# A helical minibinder against a bacterial response regulatory domain

The starting design was a 71-residue minibinder that set three helices against a bacterial response regulatory domain-containing protein.

Target sequence: MSHSEKKLRVLVVEDEALVAMFVEDMLMDIGHEVGAVVSRMQEALDAARTGTFDLAIIDVNLDGKPSYPVAELLKERGIPFVFATGYGASGLDSKFAGTPVLAKPFAMVDLQKLLRQIIRR

Starting binder sequence: SMPMLIEQLKDPKMREKLMKTLKAPLDVMGKEVSDNKKDGSKEALAAAKATEQRMARGKKNFTLALRKALQ

Computed backbone of the complex, before any changes:
Amino acid sequence: MSHSEKKLRVLVVEDEALVAMFVEDMLMDIGHEVGAVVSRMQEALDAARTGTFDLAIIDVNLDGKPSYPVAELLKERGIPFVFATGYGASGLDSKFAGTPVLAKPFAMVDLQKLLRQIIRR
Amino acid sequence: SMPMLIEQLKDPKMREKLMKTLKAPLDVMGKEVSDNKKDGSKEALAAAKATEQRMARGKKNFTLALRKALQ
């Protein structure tokens, strides 16, 4: 059991800047580092391919398209991630059926709880 | 990020969308404040105050970004 585990370095993939800023604020208040914020599909792919992150929060829809290619890269690299979804968003592709989801808008307590579930310590 | 918010607010379609979506996060934070004040513990009251500060910062940043975008 380790209480010395500190900041997580988090990738945020979100195309609405206001939502991204609220997520950044919540992550910092929880005590984590925002490693990158990206809003476009190619930027997200580049970050997922080569960036250094402990986990990612990714919008299901990015630029009008499903963000599944980003999720696939994160999965290949063993980087844990959650999907953020808007109200009315329908189910995920069955490939990702067990992936944790956050319904937007979400409270800081919901974010913190979900991150704890994903990270074993 | 503030630069990204300013850029999005320059686009009239995105500006309208962001103005509509501002309310929902503020409502969630307001509920967090209310729940924490009802709890009343020292930890909950500190969390409520932090959340109120986050709400105020978000409103201020949005207003500033909007002014910058419309210059």
């Amino acid at each position: 059991m380790s209480h010395s585990e500190k900041k997580l370095r988090v990738l945020v993939v979100e195309d609405e800047a206001l939502v991204a800023m609220f997520v950044e604020d919540m992550l910092m208040d929880i005590g984590h580092e925002v490693g990158a914020v990206v809003s476009r599909m190619q930027e997200a792919l580049d970050a997922a391919r080569t960036g250094t992150f402990d986990l990612a929060i990714i919008d299901v829809n990015l630029d009008g398209k499903p963000s599944y290619p980003v999720a696939e890269l994160l999965k290949e690299r063993g980087i844990p991630f959650v999907f953020a979804t808007g109200y009315g968003a329908s189910g995920l592709d069955s490939k990702f059926a067990g992936t944790p989801v956050l319904a937007k808008p979400f409270a800081m307590v919901d974010l913190q709880k979900l991150l704890r579930q994903i990270i074993r310590r | 990020s503030m630069p990204m918010l300013i850029e999005q607010l320059k686009d009239p379609k995105m500006r309208e969308k962001l103005m509509k979506t501002l309310k929902a996060p503020l409502d969630v934070m307001g509920k967090e404040v209310s729940d924490n004040k009802k709890d009343g513990s020292k930890e909950a009251l500190a969390a409520a105050k932090a959340t109120e500060q986050r709400m105020a910062r978000g409103k201020k940043n949005f207003t500033l970004a909007l002014r910058k975008a419309l210059q």

All structures and binding effects described here were computed, and none was measured.

Binder Leu5, Leu22, Pro25, Met29, Asn61 and Phe62 covered a hydrophobic helical face formed by target Leu18, Met21 and Phe22. On one side, binder Gln8 hydrogen-bonded to the backbone of target Asp15 and Ala17, and binder Lys17 paired with target Glu16. On the other, binder Arg54 and Arg57 formed salt bridges with target Asp29 and Asp25, respectively. Binder Ala24, Val28 and Glu32 lay along the target segment from Pro105 to Met108.

## A50K

The A50K variant was predicted to bind more tightly than the starting design. Binder Ala50, in helix 3, had no steady target contact, whereas lysine just reached target Asp29, plausibly adding favorable charge near that acidic patch. Elsewhere, binder Leu18 and Thr21 gained contacts with target Glu16, and Thr21 also met target Leu18. This variant became the current lead.

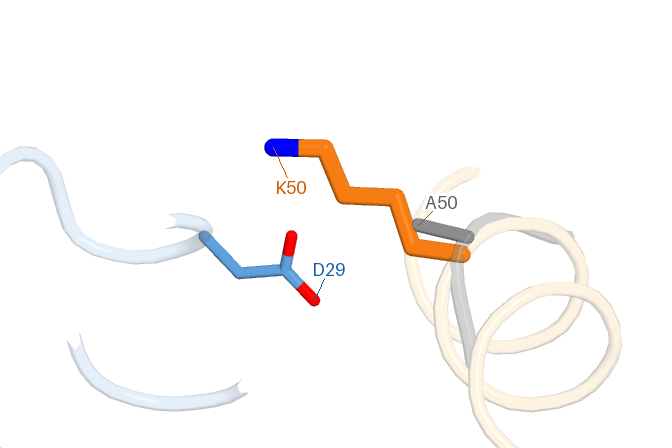
A50K beside target Asp29, with the old side chain gray, the new one orange and the target blue. Dashes in these pictures mark polar contacts in a single prediction; the discussion ignores those that don't recur across predictions.

## E43K and G58A

In the model, E43K with G58A appeared to leave the binder worse at binding. Both positions lay in helix 3, and residue 43 made no steady contact in either form. Ala58 rested against target Phe22, which glycine had only grazed, while binder Leu22 lost its contact with that ring. The added methyl may have disturbed neighboring packing, though neither edit was tested alone. Both were dropped.

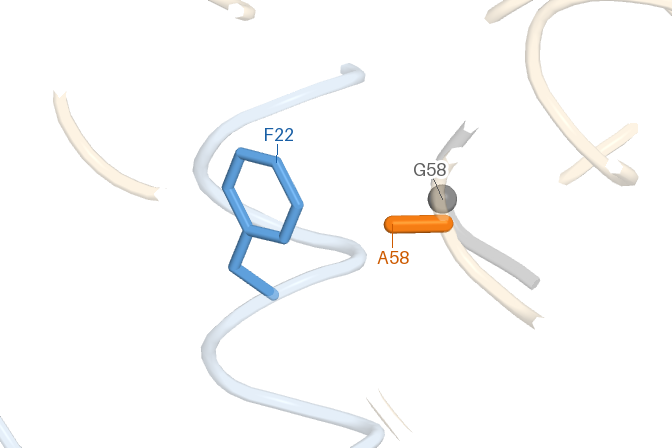
G58A beside target Phe22.

## T21R

With T21R, the predicted interface bound about as well as the current lead's. In helix 2, binder Thr21 had hydrogen-bonded to target Glu16 and touched target Leu18. Arginine formed a salt bridge with that glutamate and reached target Tyr87, but binder Leu5, Leu18 and Ala24 lost contacts, perhaps offsetting the gain. Threonine was retained.

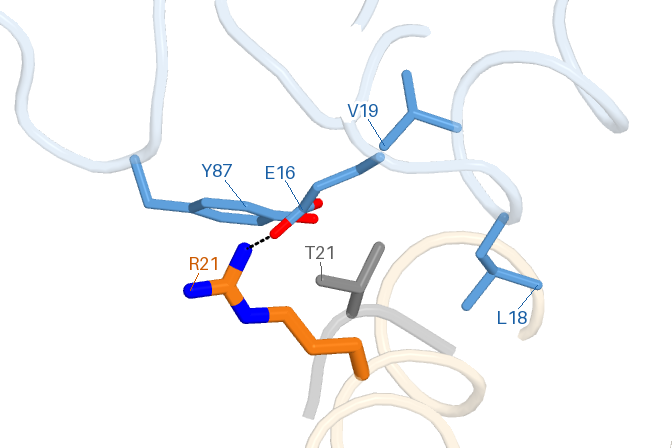
T21R with target Glu16, Leu18, Val19 and Tyr87.

## Q8H and R57N

Q8H and R57N together severely undermined the modelled interaction, and no reliable binding geometry emerged. In the current lead, binder Gln8 held the target backbone from helix 1, while Arg57 in helix 3 bridged target Asp25 and Asp29. Histidine may not reproduce glutamine's hydrogen bonds, and asparagine lacks arginine's reach and charge. Either could have contributed, and neither was kept.

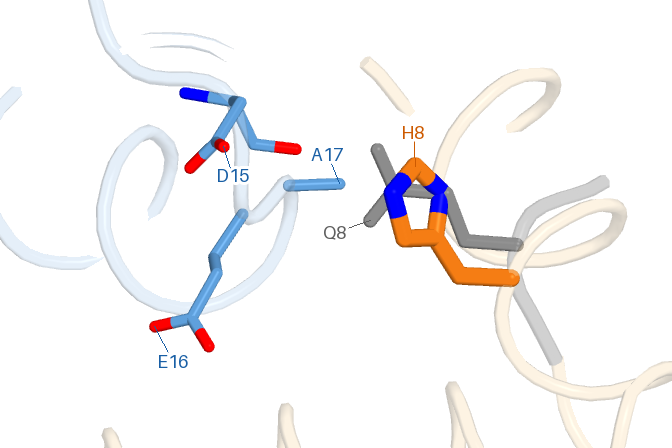
Q8H, laid onto the earlier design's pose, with target Asp15, Glu16 and Ala17.

## L5Q and R54V

Predicted binding was essentially unchanged by L5Q with R54V. Binder Gln5, in helix 1, kept leucine's contacts with target Ala17 and Leu18 but lost Met21. Binder Val54, in helix 3, gave up the salt bridge to target Asp29 but gained packing against target Phe22 and Met108. Binder Gln8 also lost its backbone hydrogen bonds. New nonpolar contacts, including those from binder Leu18, Leu26 and Val28, may have compensated. The current lead stood.

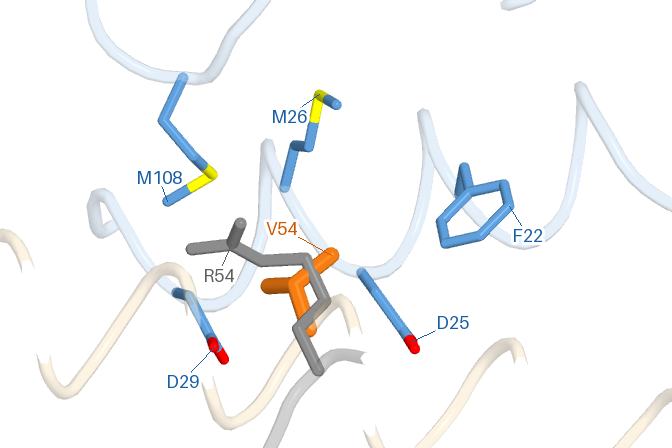
R54V with target Phe22, Asp25, Met26, Asp29 and Met108.

## S1Y and R57Y

The variant carrying S1Y and R57Y was predicted to bind far less tightly than the current lead, and its placement was uncertain. The binder's terminal Ser1 had only brushed target Ala17, Met21 and Glu24. Tyrosine at binder position 57 could not supply arginine's salt bridges, a plausible cause, although added bulk at the terminus could also have mattered. The pair was discarded.

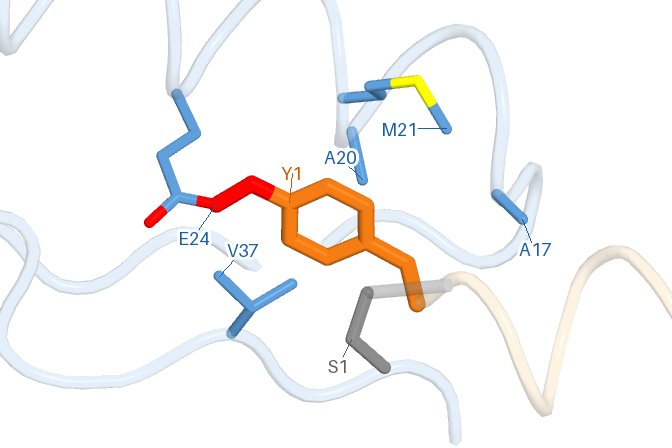
S1Y with target Ala17, Ala20, Met21, Glu24 and Val37.

## E16K

In the model, E16K left the binder no better or worse at binding. Binder residue 16, in helix 2, made no steady target contact as glutamate or lysine, which probably explained why it tolerated a charge reversal. The edit was not carried forward.

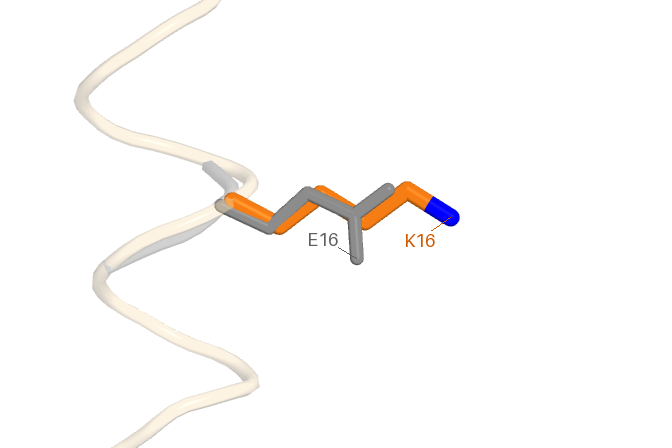
E16K on the binder, with no target residue close enough to be drawn.

## L5I and L22E

With L5I and L22E, the computed interface bound worse. Binder Ile5 retained target Ala17 and Met21 but lost Leu18. In helix 2, binder Glu22 retained target Leu18 but lost Phe22. A carboxylate is costly to bury against hydrophobic residues, so L22E was a reasonable suspect, but the two effects were not separated. Both leucines stayed.

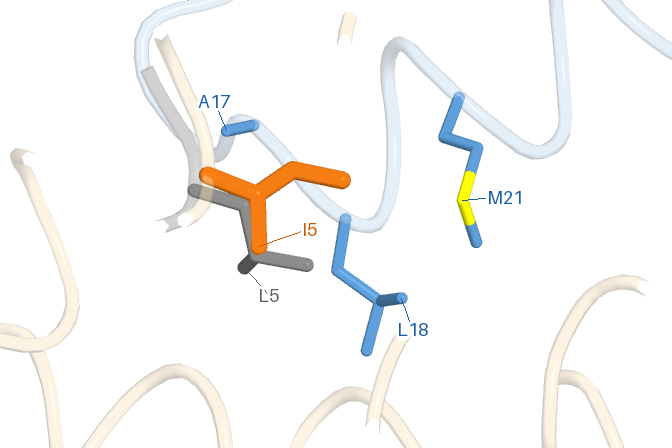
L5I with target Ala17, Leu18 and Met21.

## L5I and Q8F

Combining L5I with Q8F greatly undermined the predicted interaction, leaving no dependable model of the complex. A phenylalanine side chain cannot make the hydrogen bonds that binder Gln8 offered the target backbone. Its bulk, or the branching of nearby Ile5, may also have hindered helix 1 from settling over target Ala17. Neither edit was adopted.

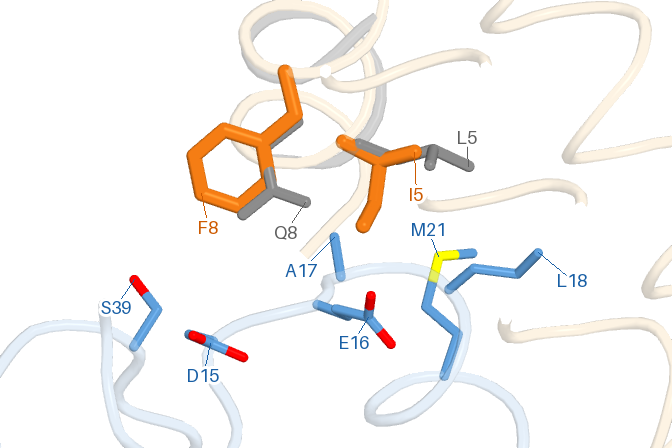
Q8F and L5I, laid onto the earlier design's pose, with target Asp15, Glu16, Ala17, Leu18, Met21 and Ser39.

## Q8K and R54M

Predicted binding was impaired by Q8K with R54M, and the binder could not be placed with confidence. The edits replaced binder Gln8, which bonded to the target backbone, and removed the charge that paired binder Arg54 with target Asp29. Disturbing both polar edges at once may have been responsible. The current lead was retained.

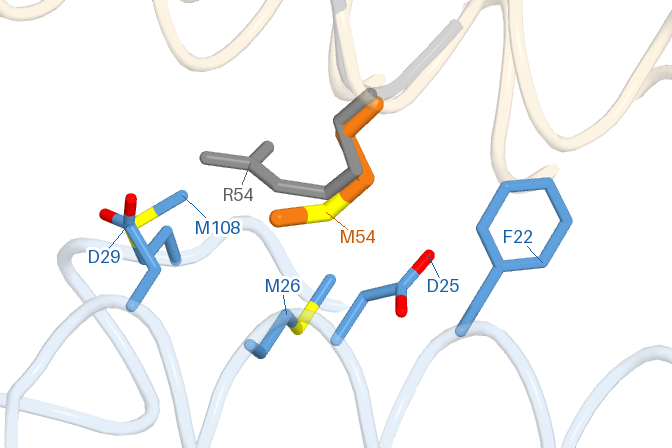
R54M with target Phe22, Asp25, Met26, Asp29 and Met108.

## G58L and N61I

The G58L and N61I variant was expected to bind far less tightly, and it yielded no trustworthy bound arrangement. In helix 3, binder Gly58 had sat just within reach of target Phe22, and Asn61 had rested on target Met21. Leucine may have crowded the ring, as alanine possibly had, although a cost from Ile61 could not be excluded. Both edits were set aside.

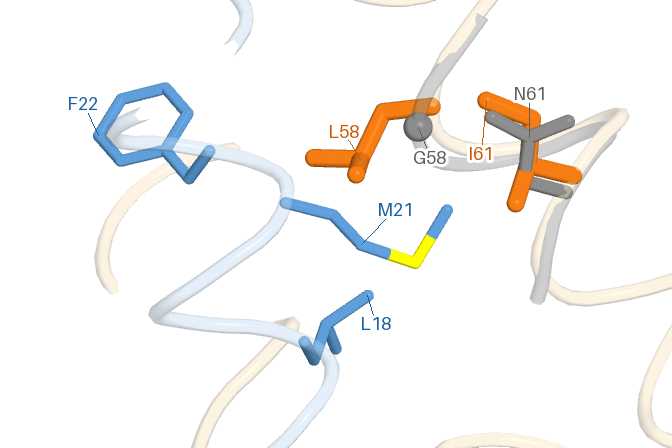
N61I and G58L with target Leu18, Met21 and Phe22.

## M2L and Q53A

In the model, M2L with Q53A appeared to make the binder better at binding. Binder residue 2, in helix 1, only skimmed target Met21 before and after, and residue 53, in helix 3, had no steady contact in either form. Binder Thr21 lost its packing against target Leu18. The contacts did not explain the gain. Both edits joined A50K in the current lead.

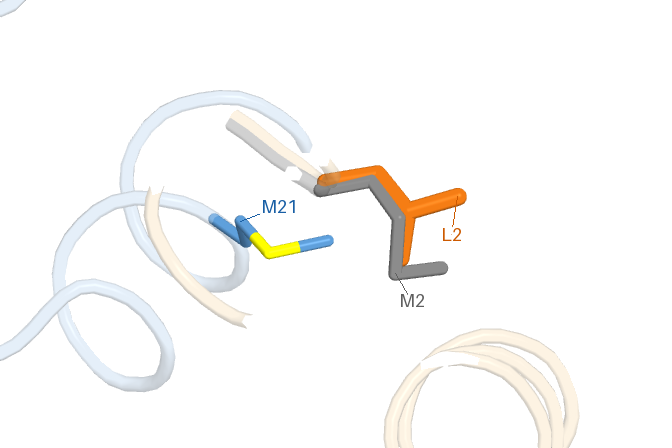
M2L beside target Met21.

## R54Q

With R54Q, the predicted interface bound worse. Binder Gln54 still touched target Met26, but it lost target Asp25 and replaced the salt bridge to Asp29 with a hydrogen bond. New contacts from binder Val28, Glu32 and Lys50 did not make up the difference. Glutamine seemingly offered neither arginine's charge nor the nonpolar packing seen with valine, so Arg54 stayed.

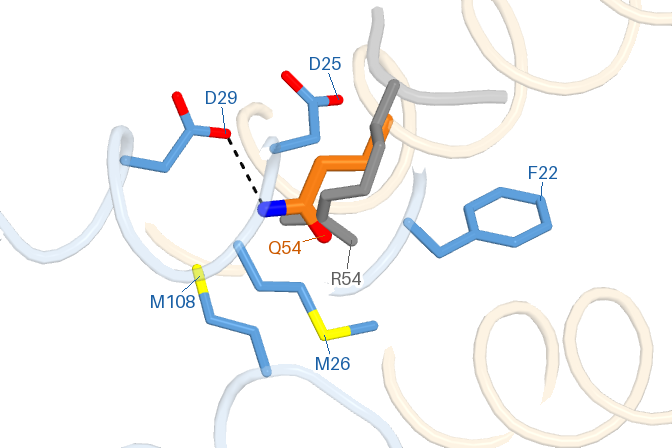
R54Q with target Phe22, Asp25, Met26, Asp29 and Met108.

## V28S and M29I

V28S and M29I sharply undermined the computed interaction, and the binding geometry became uncertain. In helix 2, binder Val28 had covered target Pro105 and Ala107, while binder Met29 lay against target Phe22. Serine offers less nonpolar surface, and branched isoleucine lacks methionine's flexible reach, so either could have loosened this packing. The pair was rejected.

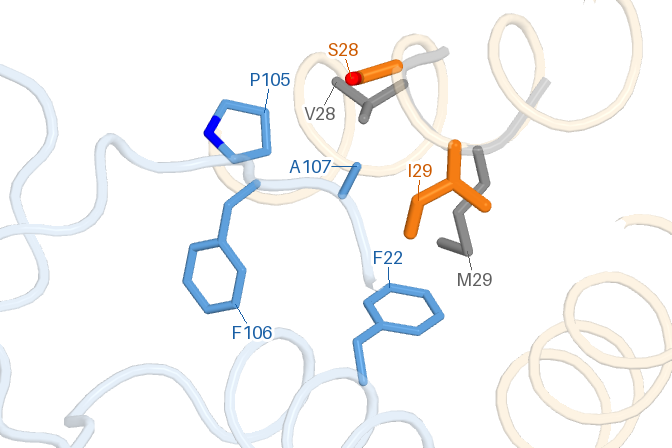
V28S and M29I, laid onto the earlier design's pose, with target Phe22, Pro105, Phe106 and Ala107.

## L5F and R54N

Predicted binding was heavily impaired by L5F with R54N, and no reliable complex was obtained. Phenylalanine may have been too bulky where binder Leu5 met target Ala17, Leu18 and Met21. Short, neutral asparagine also could not preserve the salt bridge from binder Arg54 to target Asp29. Their shares of the loss were unknown, and neither was kept.

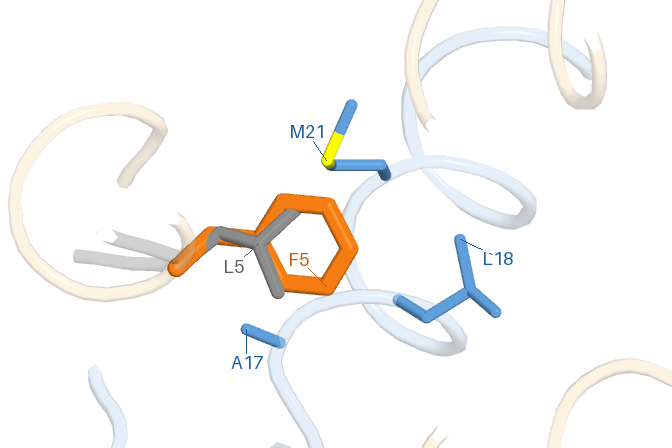
L5F with target Ala17, Leu18 and Met21.

## M4R and P25W

The M4R and P25W variant was predicted to bind far more tightly than the current lead. In helix 1, binder Met4 had touched only target Ala17. Arginine kept that contact and added hydrogen bonds to target Ser39 and the backbone of target Glu14.

In helix 2, binder Pro25 had touched only target Phe22. Tryptophan spread across target Val19, Phe22, Met26, Lys104, Pro105 and Phe106, apparently filling the space between helix and loop. Removing proline may also have steadied the binder's helix. Binder Thr21, Val28 and Glu32 gained packing too. Neither edit could be credited alone, and both were kept.

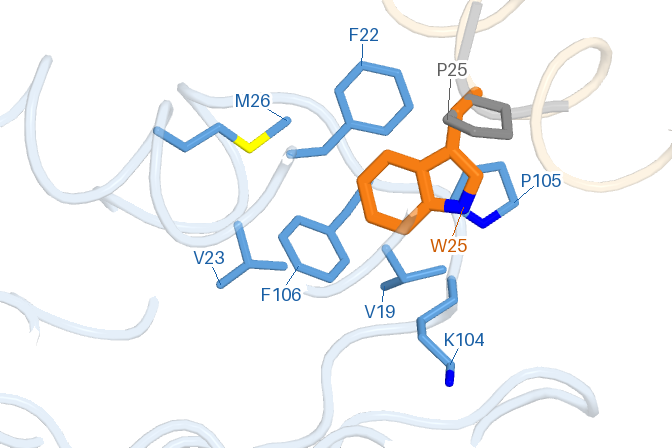
P25W with target Val19, Phe22, Val23, Met26, Lys104, Pro105 and Phe106.

## The resulting design

The best design overall carried M2L, M4R, P25W, A50K and Q53A. It was predicted to bind far better than the starting design, with a confidently modelled interface.

Final binder sequence: SLPRLIEQLKDPKMREKLMKTLKAWLDVMGKEVSDNKKDGSKEALAAAKKTEARMARGKKNFTLALRKALQ

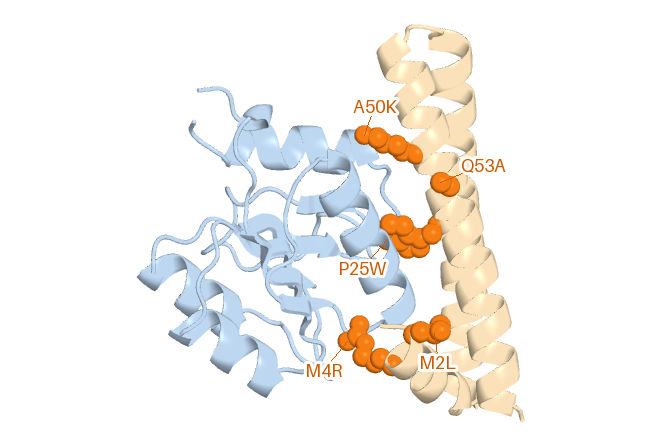
The final complex, with the target pale blue, the binder pale orange and side chains that differ from the start as orange spheres.

## What this target wants from a binder

The predictions favored hydrophobic cover over target Leu18, Met21 and Phe22 and the loop around Pro105. Binder Leu5, Leu22, Val28, Met29 and Phe62 supplied it, with a large aromatic residue at position 25 spanning helix and loop.

At the edges, they favored hydrogen-bonding side chains, with binder Arg4 and Gln8 meeting the target backbone between Glu14 and Ala17, and binder Glu32 meeting it at Met108 and Val109. Positive charge from binder Lys50, Arg54 and Arg57 suited target Asp25 and Asp29, although valine at position 54 was tolerated alongside L5Q.

The predictions disfavored glutamine at binder position 54. They also argued against replacing binder Gln8 or Arg57, enlarging Gly58, or making positions 22 and 28 polar, though each of these cautions rested on paired edits.